Side-chain replacements in a nanobody against a CdiI immunity protein

The target, a CdiI immunity protein domain-containing protein from Pseudomonadota, possibly one domain of it: MSRYDGRPFLRLLDCYVLDAIGHLDDLQRGALEAMEPNLASTFGVDGSWTEIVADQMEFPDSFPAQVRAIWQKNVSLAQDHGTAIDPYEFVLAFVNDNFPDAVV

The starting nanobody: QVQLVESGGGLVQAGGSLRLSCAASGRTFGVSVTAWFRQAPGKEREFVAAVFFYGVPLYADSVKGRFTISRDNAKNTVFLQMNSLKPEDTAVYYCAAKGFSIDYDDESEYRYWGQGTQVTVSS

Predicted starting complex, target first:
Amino acid sequence: MSRYDGRPFLRLLDCYVLDAIGHLDDLQRGALEAMEPNLASTFGVDGSWTEIVADQMEFPDSFPAQVRAIWQKNVSLAQDHGTAIDPYEFVLAFVNDNFPDAVV
Amino acid sequence: QVQLVESGGGLVQAGGSLRLSCAASGRTFGVSVTAWFRQAPGKEREFVAAVFFYGVPLYADSVKGRFTISRDNAKNTVFLQMNSLKPEDTAVYYCAAKGFSIDYDDESEYRYWGQGTQVTVSS
């Protein structure tokens, strides 16, 4: 998996955005929650995995709602054109577009 | 470092057609939206059309029904088919690219820009 090789935080960031748009499933969520003690130790920050990502990225509390609004706008545009957007493709594109340093 | 190169401009009589191309090269990560803007002499640059990597188009009201934007992801190329051209379509046409957002007609949001291609529509 070359995208995440040497980039454990990028996986968390992708999952954070996927969660913000409402497409993180229960299996993925459970796995991330089980990792929280290791994540807290690694990053030196107590909290849920989402709080750790927000802290490391310095995201404001409003950021998940902002991401969801962007997602919803683009879903509406796609629906008006008779098509749909794959949530995973959206997340990869969004993260690549907005956080290119995390992908490098 | 993304480079955008426009082509296909030229001189055409009113009522005629042209097809513009915008070829992207270099690192094309992070450019999920490609748009055309145009600038007529003495005017501010204005939005013409945009297309998302999944093919959905947006158009300025002044070109709806006459222009068609499309995208070939395999070739990293965006096209603008311009039909029923009018003298007021005369402008330099610029290709630009950016990521997802709420608003796509705001030129200040576009990170990458081409050099432009001249379109001249004679009466």
């Amino acid at each position: 998996m070359s995208r995440y090789d040497g980039r454990p935080f990028l996986r968390l960031l992708d999952c954070y955005v996927l969660d913000a748009i409402g497409h993180l499933d229960d299996l993925q969520r459970g796995a991330l929650e089980a990792m929280e003690p290791n994540l807290a130790s690694t990053f030196g920050v107590d909290g849920s995995w989402t709080e750790i990502v927000a802290d490391q990225m310095e995201f404001p509390d409003s950021f998940p709602a902002q991401v969801r609004a962007i997602w919803q706008k683009n879903v509406s545009l796609a629906q008006d054109h008779g098509t749909a957007i794959d949530p995973y493709e959206f997340v990869l594109a969004f993260v690549n577009d907005n956080f290119p340093d995390a992908v490098v | 470092q993304v480079q955008l190169v426009e082509s296909g401009g030229g001189l055409v009589q009113a009522g005629g057609s042209l097809r513009l191309s915008c070829a992207a090269s270099g690192r094309t990560f992070g450019v999920s939206v490609t748009a055309w803007f145009r600038q007529a002499p003495g005017k501010e640059r204005e939005f013409v059309a945009a297309v998302f990597f999944y093919g959905v188009p947006l158009y300025a009201d002044s070109v709806k029904g006459r222009f068609t934007i499309s995208r070939d992801n395999a070739k990293n190329t965006v096209f603008l088919q311009m039909n029923s051209l009018k003298p007021e379509d005369t402008a330099v046409y610029y290709c630009a690219a950016k990521g997802f957002s709420i608003d796509y007609d705001d030129e200040s949001e576009y990170r990458y820009w081409g050099q432009g291609t001249q379109v001249t529509v004679s009466s």

Residues are numbered sequentially along each chain, without an antibody numbering scheme. The site is a mostly helical surface near the target's C-terminus. There the target presents hydrophobic A69, I70, L77, A78, I85, F90 and A93 alongside polar N74, H81 and D97. The nanobody's CDR1 lies by D97, its CDR2 covers the region around L77 and I85, and its CDR3 reaches from A69 to D97. Every structure and binding outcome here is predicted, and nothing has been measured.

Trial 1. S101L replaces a CDR3 serine that only grazes the target's I70 and N74. Predicted affinity decreases relative to the starting design. The variant has no reliable pose, so its contacts cannot be read, but a branched hydrophobic side chain may be too bulky for this part of the loop.

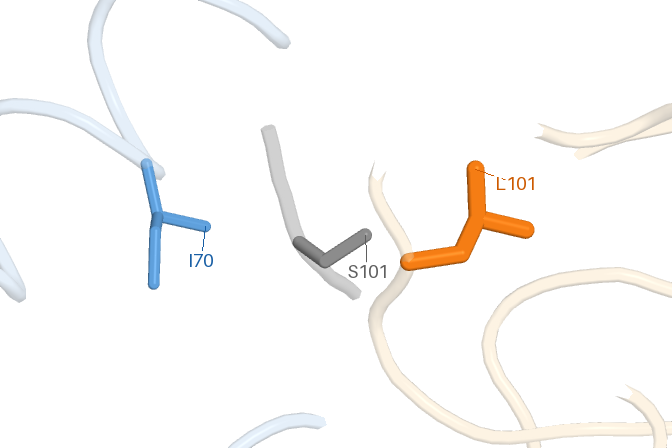
S101L beside the target's I70, with the old side chain in gray, the new one in orange and target residues in blue. Dashes in these pictures mark polar contacts in a single prediction; the text follows the consensus of the predictions, so the two can differ.

Trial 2. S32H changes the CDR1 serine that hydrogen-bonds to the target's D97. The design ranks far lower, and no dependable pose emerges. Histidine can also donate a hydrogen bond, but its ring probably cannot fit where a small hydroxyl meets the carboxylate.

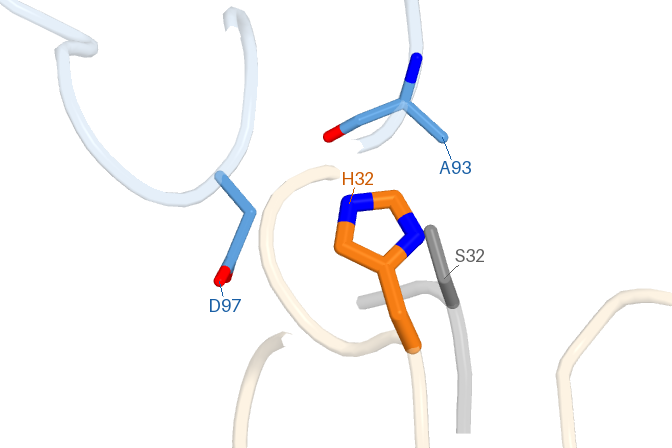
S32H with the target's A93 and D97.

Trial 3. Y54S acts on CDR2, where the tyrosine hydrogen-bonds to the target's N74 and rests against its I85. The replacement is predicted to diminish binding sharply, and the complex cannot be placed with confidence. Serine keeps a hydroxyl, but presumably lacks both the reach to use it and the ring that covers I85.

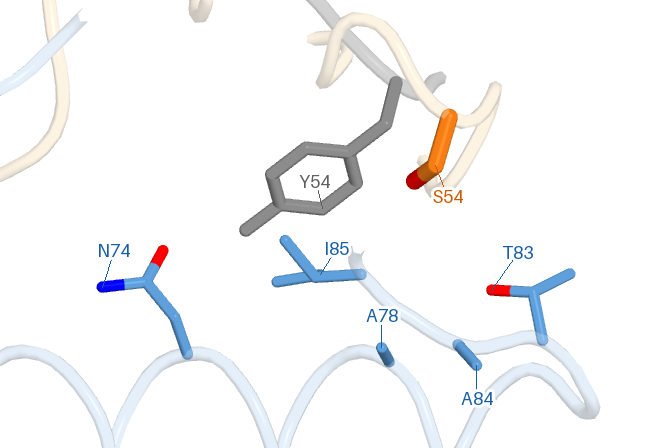
Y54S with the target's N74, A78, T83, A84 and I85.

Trial 4. S32K puts lysine in place of the binder's hydrogen-bond partner for the target's D97. It is far inferior by the score, with no trustworthy pose. A positive charge might seem a good match for aspartate, but a salt bridge needs suitable spacing, and lysine is likely too long.

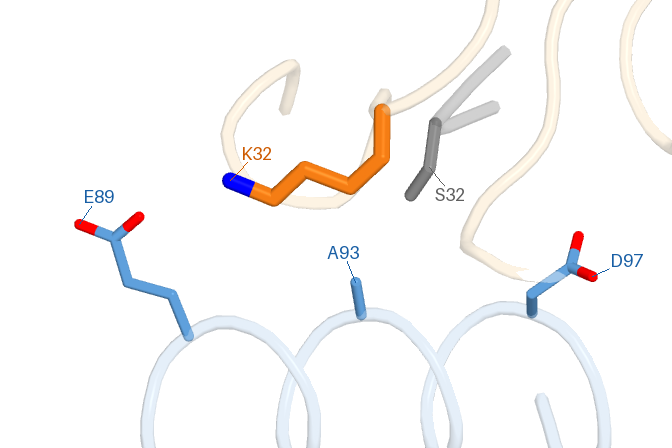
S32K with the target's E89, A93 and D97.

Trial 5. E107S replaces a CDR3 glutamate that has no persistent contact with the target. It is predicted to boost binding and is carried forward. The serine makes no persistent contact either, although the backbone of the binder's S101 gains a hydrogen bond to the target's N74. The effect appears indirect: the loop may settle differently, or losing a negative charge may ease the approach to an acidic target.

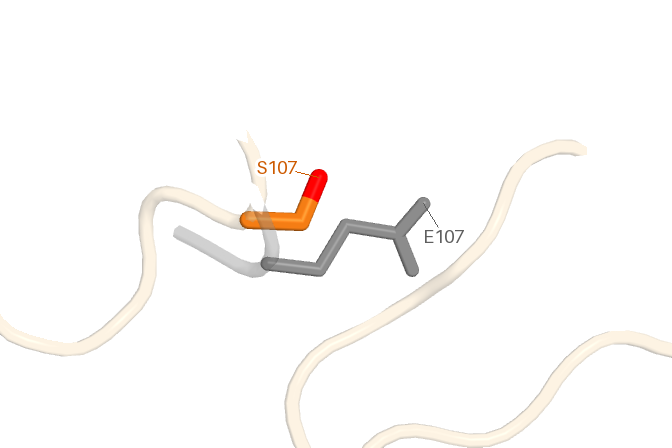
E107S, with no target residue near enough to be drawn.

Trial 6. I102V shortens a CDR3 side chain that lies against the target's A69, I70 and K73. The variant ranks lower than the best design so far. Valine keeps A69 and I70 but loses K73, and the binder's S101 loses its bond to the target's N74. In CDR1, the backbone hydrogen bond to the target's D97 shifts from G30 to V31. Isoleucine's extra carbon may help seat the loop against the helix.

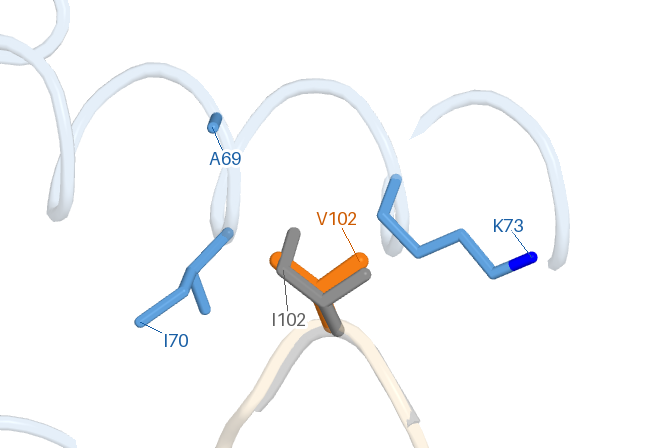
I102V with the target's A69, I70 and K73.

Trial 7. S101L is now made alongside the retained S107, where the backbone of S101 hydrogen-bonds to the target's N74. Predicted affinity decreases steeply, and the pose is again uncertain. Leucine has the same backbone groups as serine, so the likely problem is its bulk or its effect on loop shape.

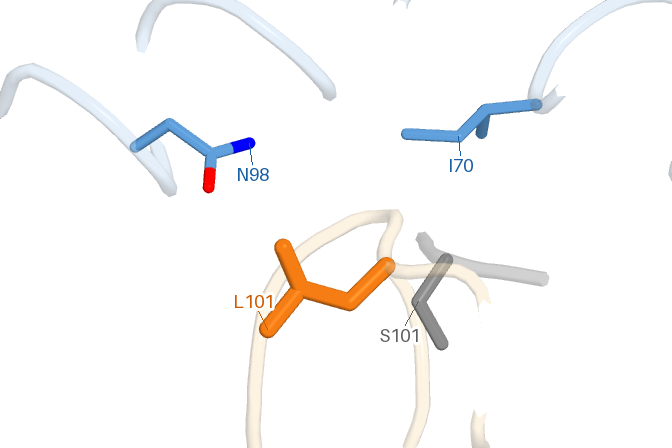
S101L with the target's I70 and N98.

Trial 8. F100L exchanges the CDR3 ring that sits on the target's N74, F90 and A93 for an aliphatic side chain. This is predicted to be beneficial, and the best design so far becomes E107S+F100L. The leucine contacts the target's F90 and F94, and its backbone bonds to N74 while that of the binder's S101 stops doing so. In CDR2, F53 gains contact with the target's E89 and Y54 with its N74 and A78, though L58 leaves its L77. A smaller hydrophobe plausibly lets both loops settle more closely.

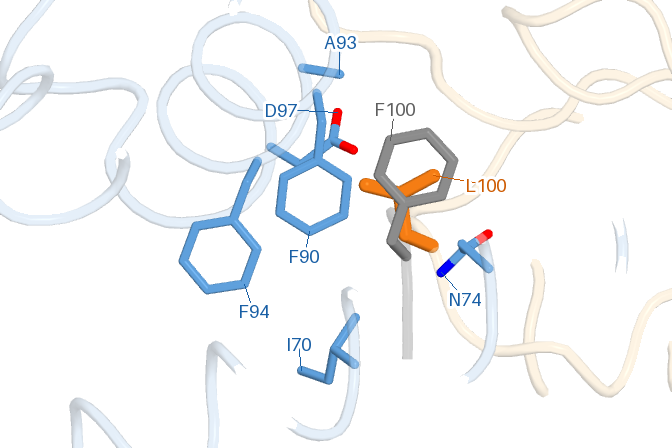
F100L with the target's I70, N74, F90, A93, F94 and D97.

Trial 9. G30K+L58I alters a CDR1 glycine that brushes the target's N96 and D97, and a CDR2 leucine that brushes its H81. The pair is inferior by the score. K30 forms a salt bridge with the target's E89, I58 lightly touches its L77, and the binder's V56 gains contact with L77 too. These gains do not explain the decline, and neither replacement can be blamed alone.

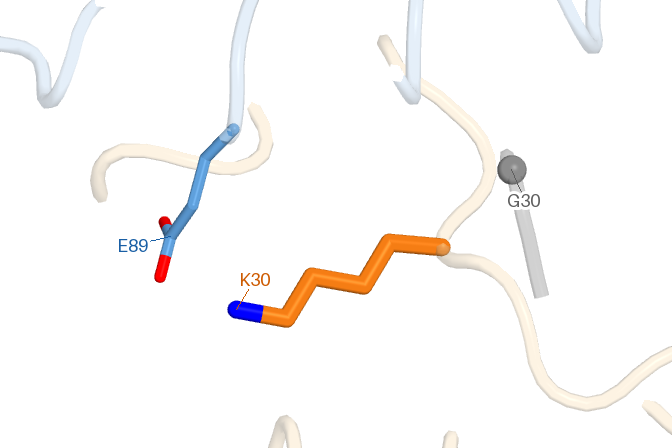
G30K with the target's E89, the old binder overlaid on the new pose.

Trial 10. V31R replaces a CDR1 valine in marginal contact with the target's D97. The change is predicted to be deleterious. Arginine stays just as marginal and forms no salt bridge, while the binder's V56 picks up the target's A78. The contacts give no clear cause, though they suggest that this position is poorly placed to pair with D97.

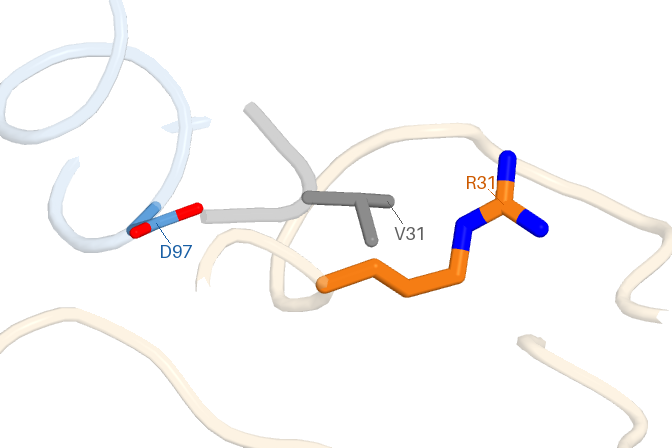
V31R with the target's D97.

Trial 11. G30R+V31F enlarges neighboring CDR1 residues, the glycine skimming the target's N96 and D97 and the valine skimming D97. Predicted affinity decreases. R30 only grazes D97 and F31 finds no lasting partner, although the binder's L58 regains the target's L77. The added bulk seems to buy little contact, but the two effects cannot be separated.

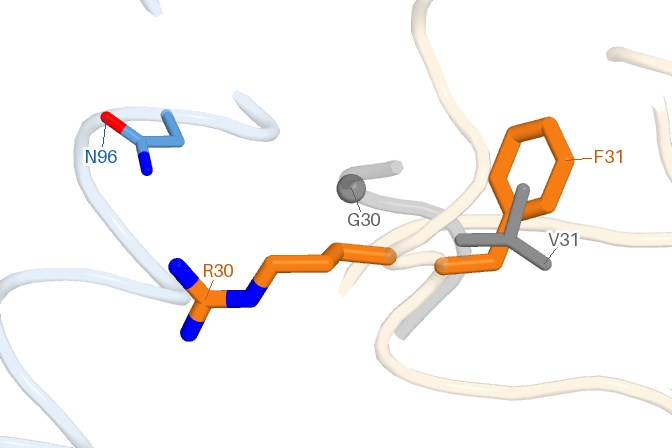
G30R+V31F with the target's N96, the old binder overlaid on the new pose.

Trial 12. V56N makes a polar residue of the CDR2 valine that leans on the target's H81. The design ranks much lower. Asparagine still meets H81, and the backbones of the binder's P57 and S101 gain hydrogen bonds to the target's H81 and N74, respectively. However, the binder's Y54 no longer packs against N74 and A78. An amide probably suits this largely nonpolar corner poorly, and the new bonds do not appear to compensate.

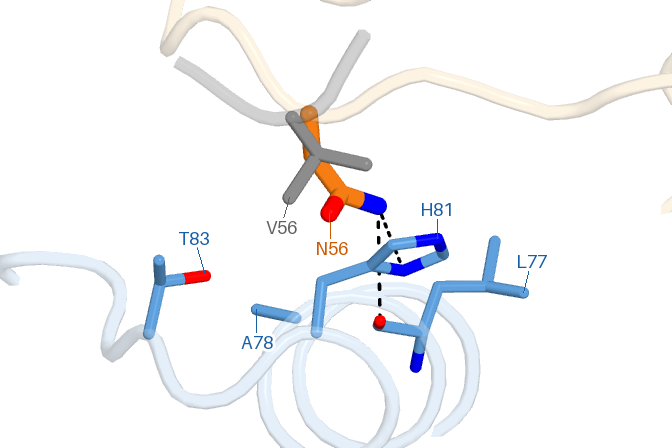
V56N with the target's L77, A78, H81 and T83.

Trial 13. F53Q removes the CDR2 ring that spans the target's I85, E89, F90 and A93. It is predicted to diminish binding greatly. Glutamine retains only a faint contact with A93, and the binder's Y54 again loses its packing with the target's N74 and A78. The binder's V56 gains A78 and its S101 a backbone bond to N74. The broad hydrophobic face of phenylalanine likely both covers this patch and supports the neighboring tyrosine.

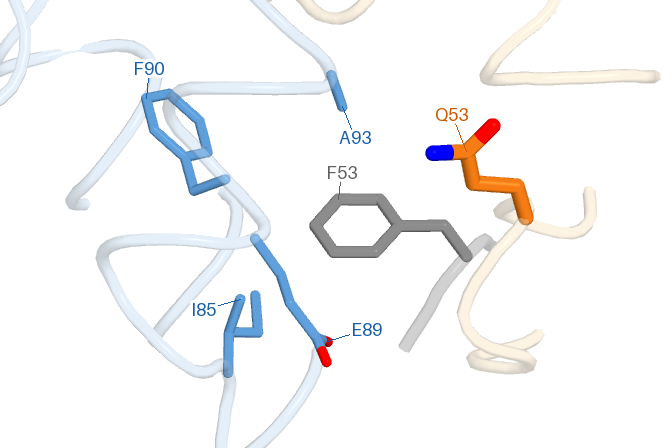
F53Q with the target's I85, E89, F90 and A93.

Trial 14. S32R introduces arginine at the CDR1 position that hydrogen-bonds to the target's D97. The variant is far inferior by the score and yields no credible pose. Histidine, lysine and arginine now share this result, which suggests that limited space matters more here than complementary charge.

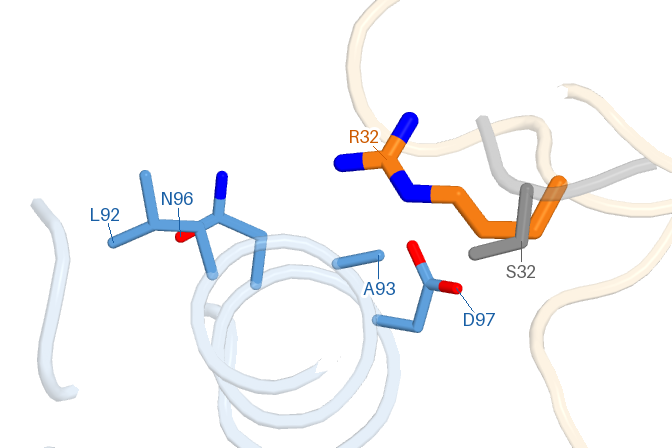
S32R with the target's L92, A93, N96 and D97.

Trial 15. Y54G removes the CDR2 side chain that hydrogen-bonds to the target's N74 and fits against N74, A78 and I85. Predicted affinity decreases markedly. Glycine makes no stable contact. The binder's F52 picks up I85, its V56 picks up A78, and the backbone of its L100 bonds to the target's D97. Taken with Y54S, this implies that neighbors cannot make up for the tyrosine.

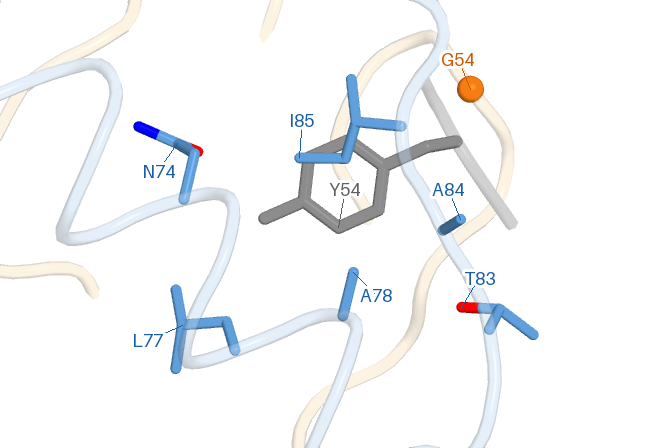
Y54G with the target's N74, L77, A78, T83, A84 and I85.

Trial 16. L100A trims the CDR3 leucine that contacts the target's F90 and F94 and bonds through its backbone to N74. This is predicted to be strongly deleterious, and no pose can be trusted. Leucine outranks both phenylalanine and alanine, so the space probably calls for a medium-sized hydrophobe that a methyl group cannot replace.

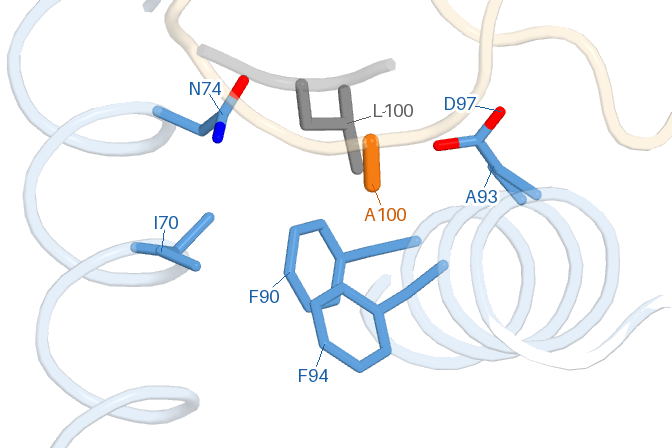
L100A with the target's I70, N74, F90, A93, F94 and D97.

Trial 17. F52K replaces the CDR2 phenylalanine lying on the target's L77. It ranks far below the best design so far. Lysine hydrogen-bonds to the target's N74 instead, while the binder's V56 takes up L77 and the backbone of its L100 bonds to the target's D97. Trading a hydrophobic contact for a charge at the interface likely costs more than these bonds return.

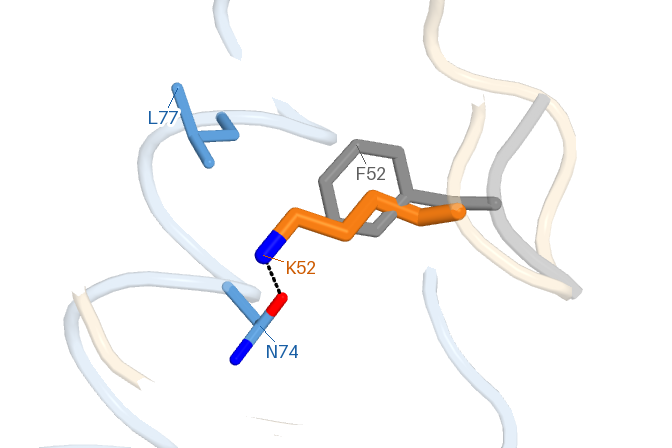
F52K with the target's N74 and L77.

Trial 18. G30S+P57A changes the CDR1 glycine that brushes the target's N96 and D97, and the CDR2 proline that brushes its H81. The pair is predicted to boost binding and is kept. S30 nestles against the target's A93 and N96, A57 still only grazes H81, and the binder's V56 gains the target's L77. Serine may fill a small gap and alanine may relax CDR2, but neither is tested alone.

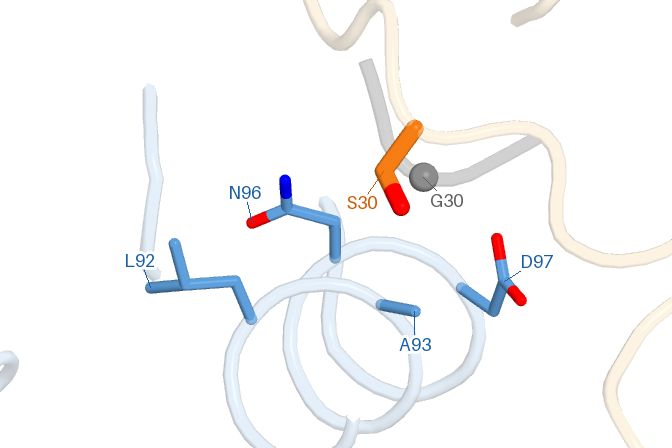
G30S with the target's L92, A93, N96 and D97.

The best design overall carries G30S+P57A+F100L+E107S, ranks far higher than the start and has a confidently predicted interface: QVQLVESGGGLVQAGGSLRLSCAASGRTFSVSVTAWFRQAPGKEREFVAAVFFYGVALYADSVKGRFTISRDNAKNTVFLQMNSLKPEDTAVYYCAAKGLSIDYDDSSEYRYWGQGTQVTVSS

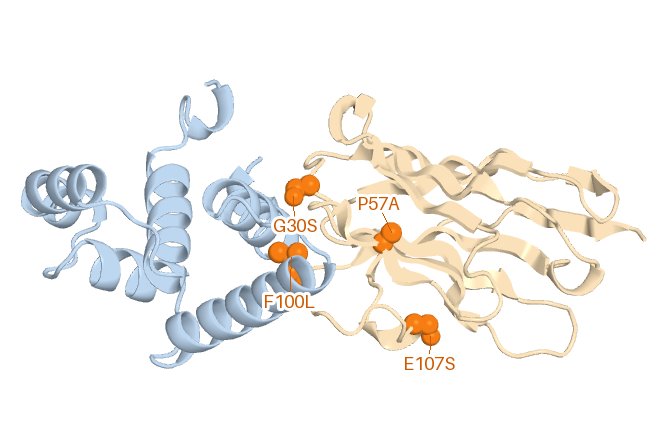
The whole final complex, with the target in pale blue, the binder in pale orange and side chains that differ from the start as orange spheres.

The predictions favor a binder that covers this target's hydrophobic surface with well-fitted side chains. In CDR2, that means F52 on the target's L77, F53 across its I85, E89, F90 and A93, and V56 against its L77 and H81. The binder's Y54 supplies both packing and a hydrogen bond to the target's N74. In CDR3, leucine is preferred at 100, against the target's F90, A93 and F94 and with its backbone bonded to N74. Isoleucine is preferred to valine at 102, beside the target's K73.

At the polar edge, the predictions favor the binder's small S32 as a partner for the target's D97. The binder's R111 bonds to the backbone of D97 and its R27 contacts the target's V104, though neither is varied. Serine is also favored at binder positions 101 and 107, while S30 and A57 are supported only as a pair.

The replacements to avoid, on these predictions, are bulky ones at binder positions 32 and 101, truncations at 54 and 100, and polar or charged ones at 52, 53 and 56. Every variant that adds a positive charge to CDR1 ranks lower, despite the acidic target residues nearby. New hydrogen bonds are not predicted to pay when they come at the cost of hydrophobic packing.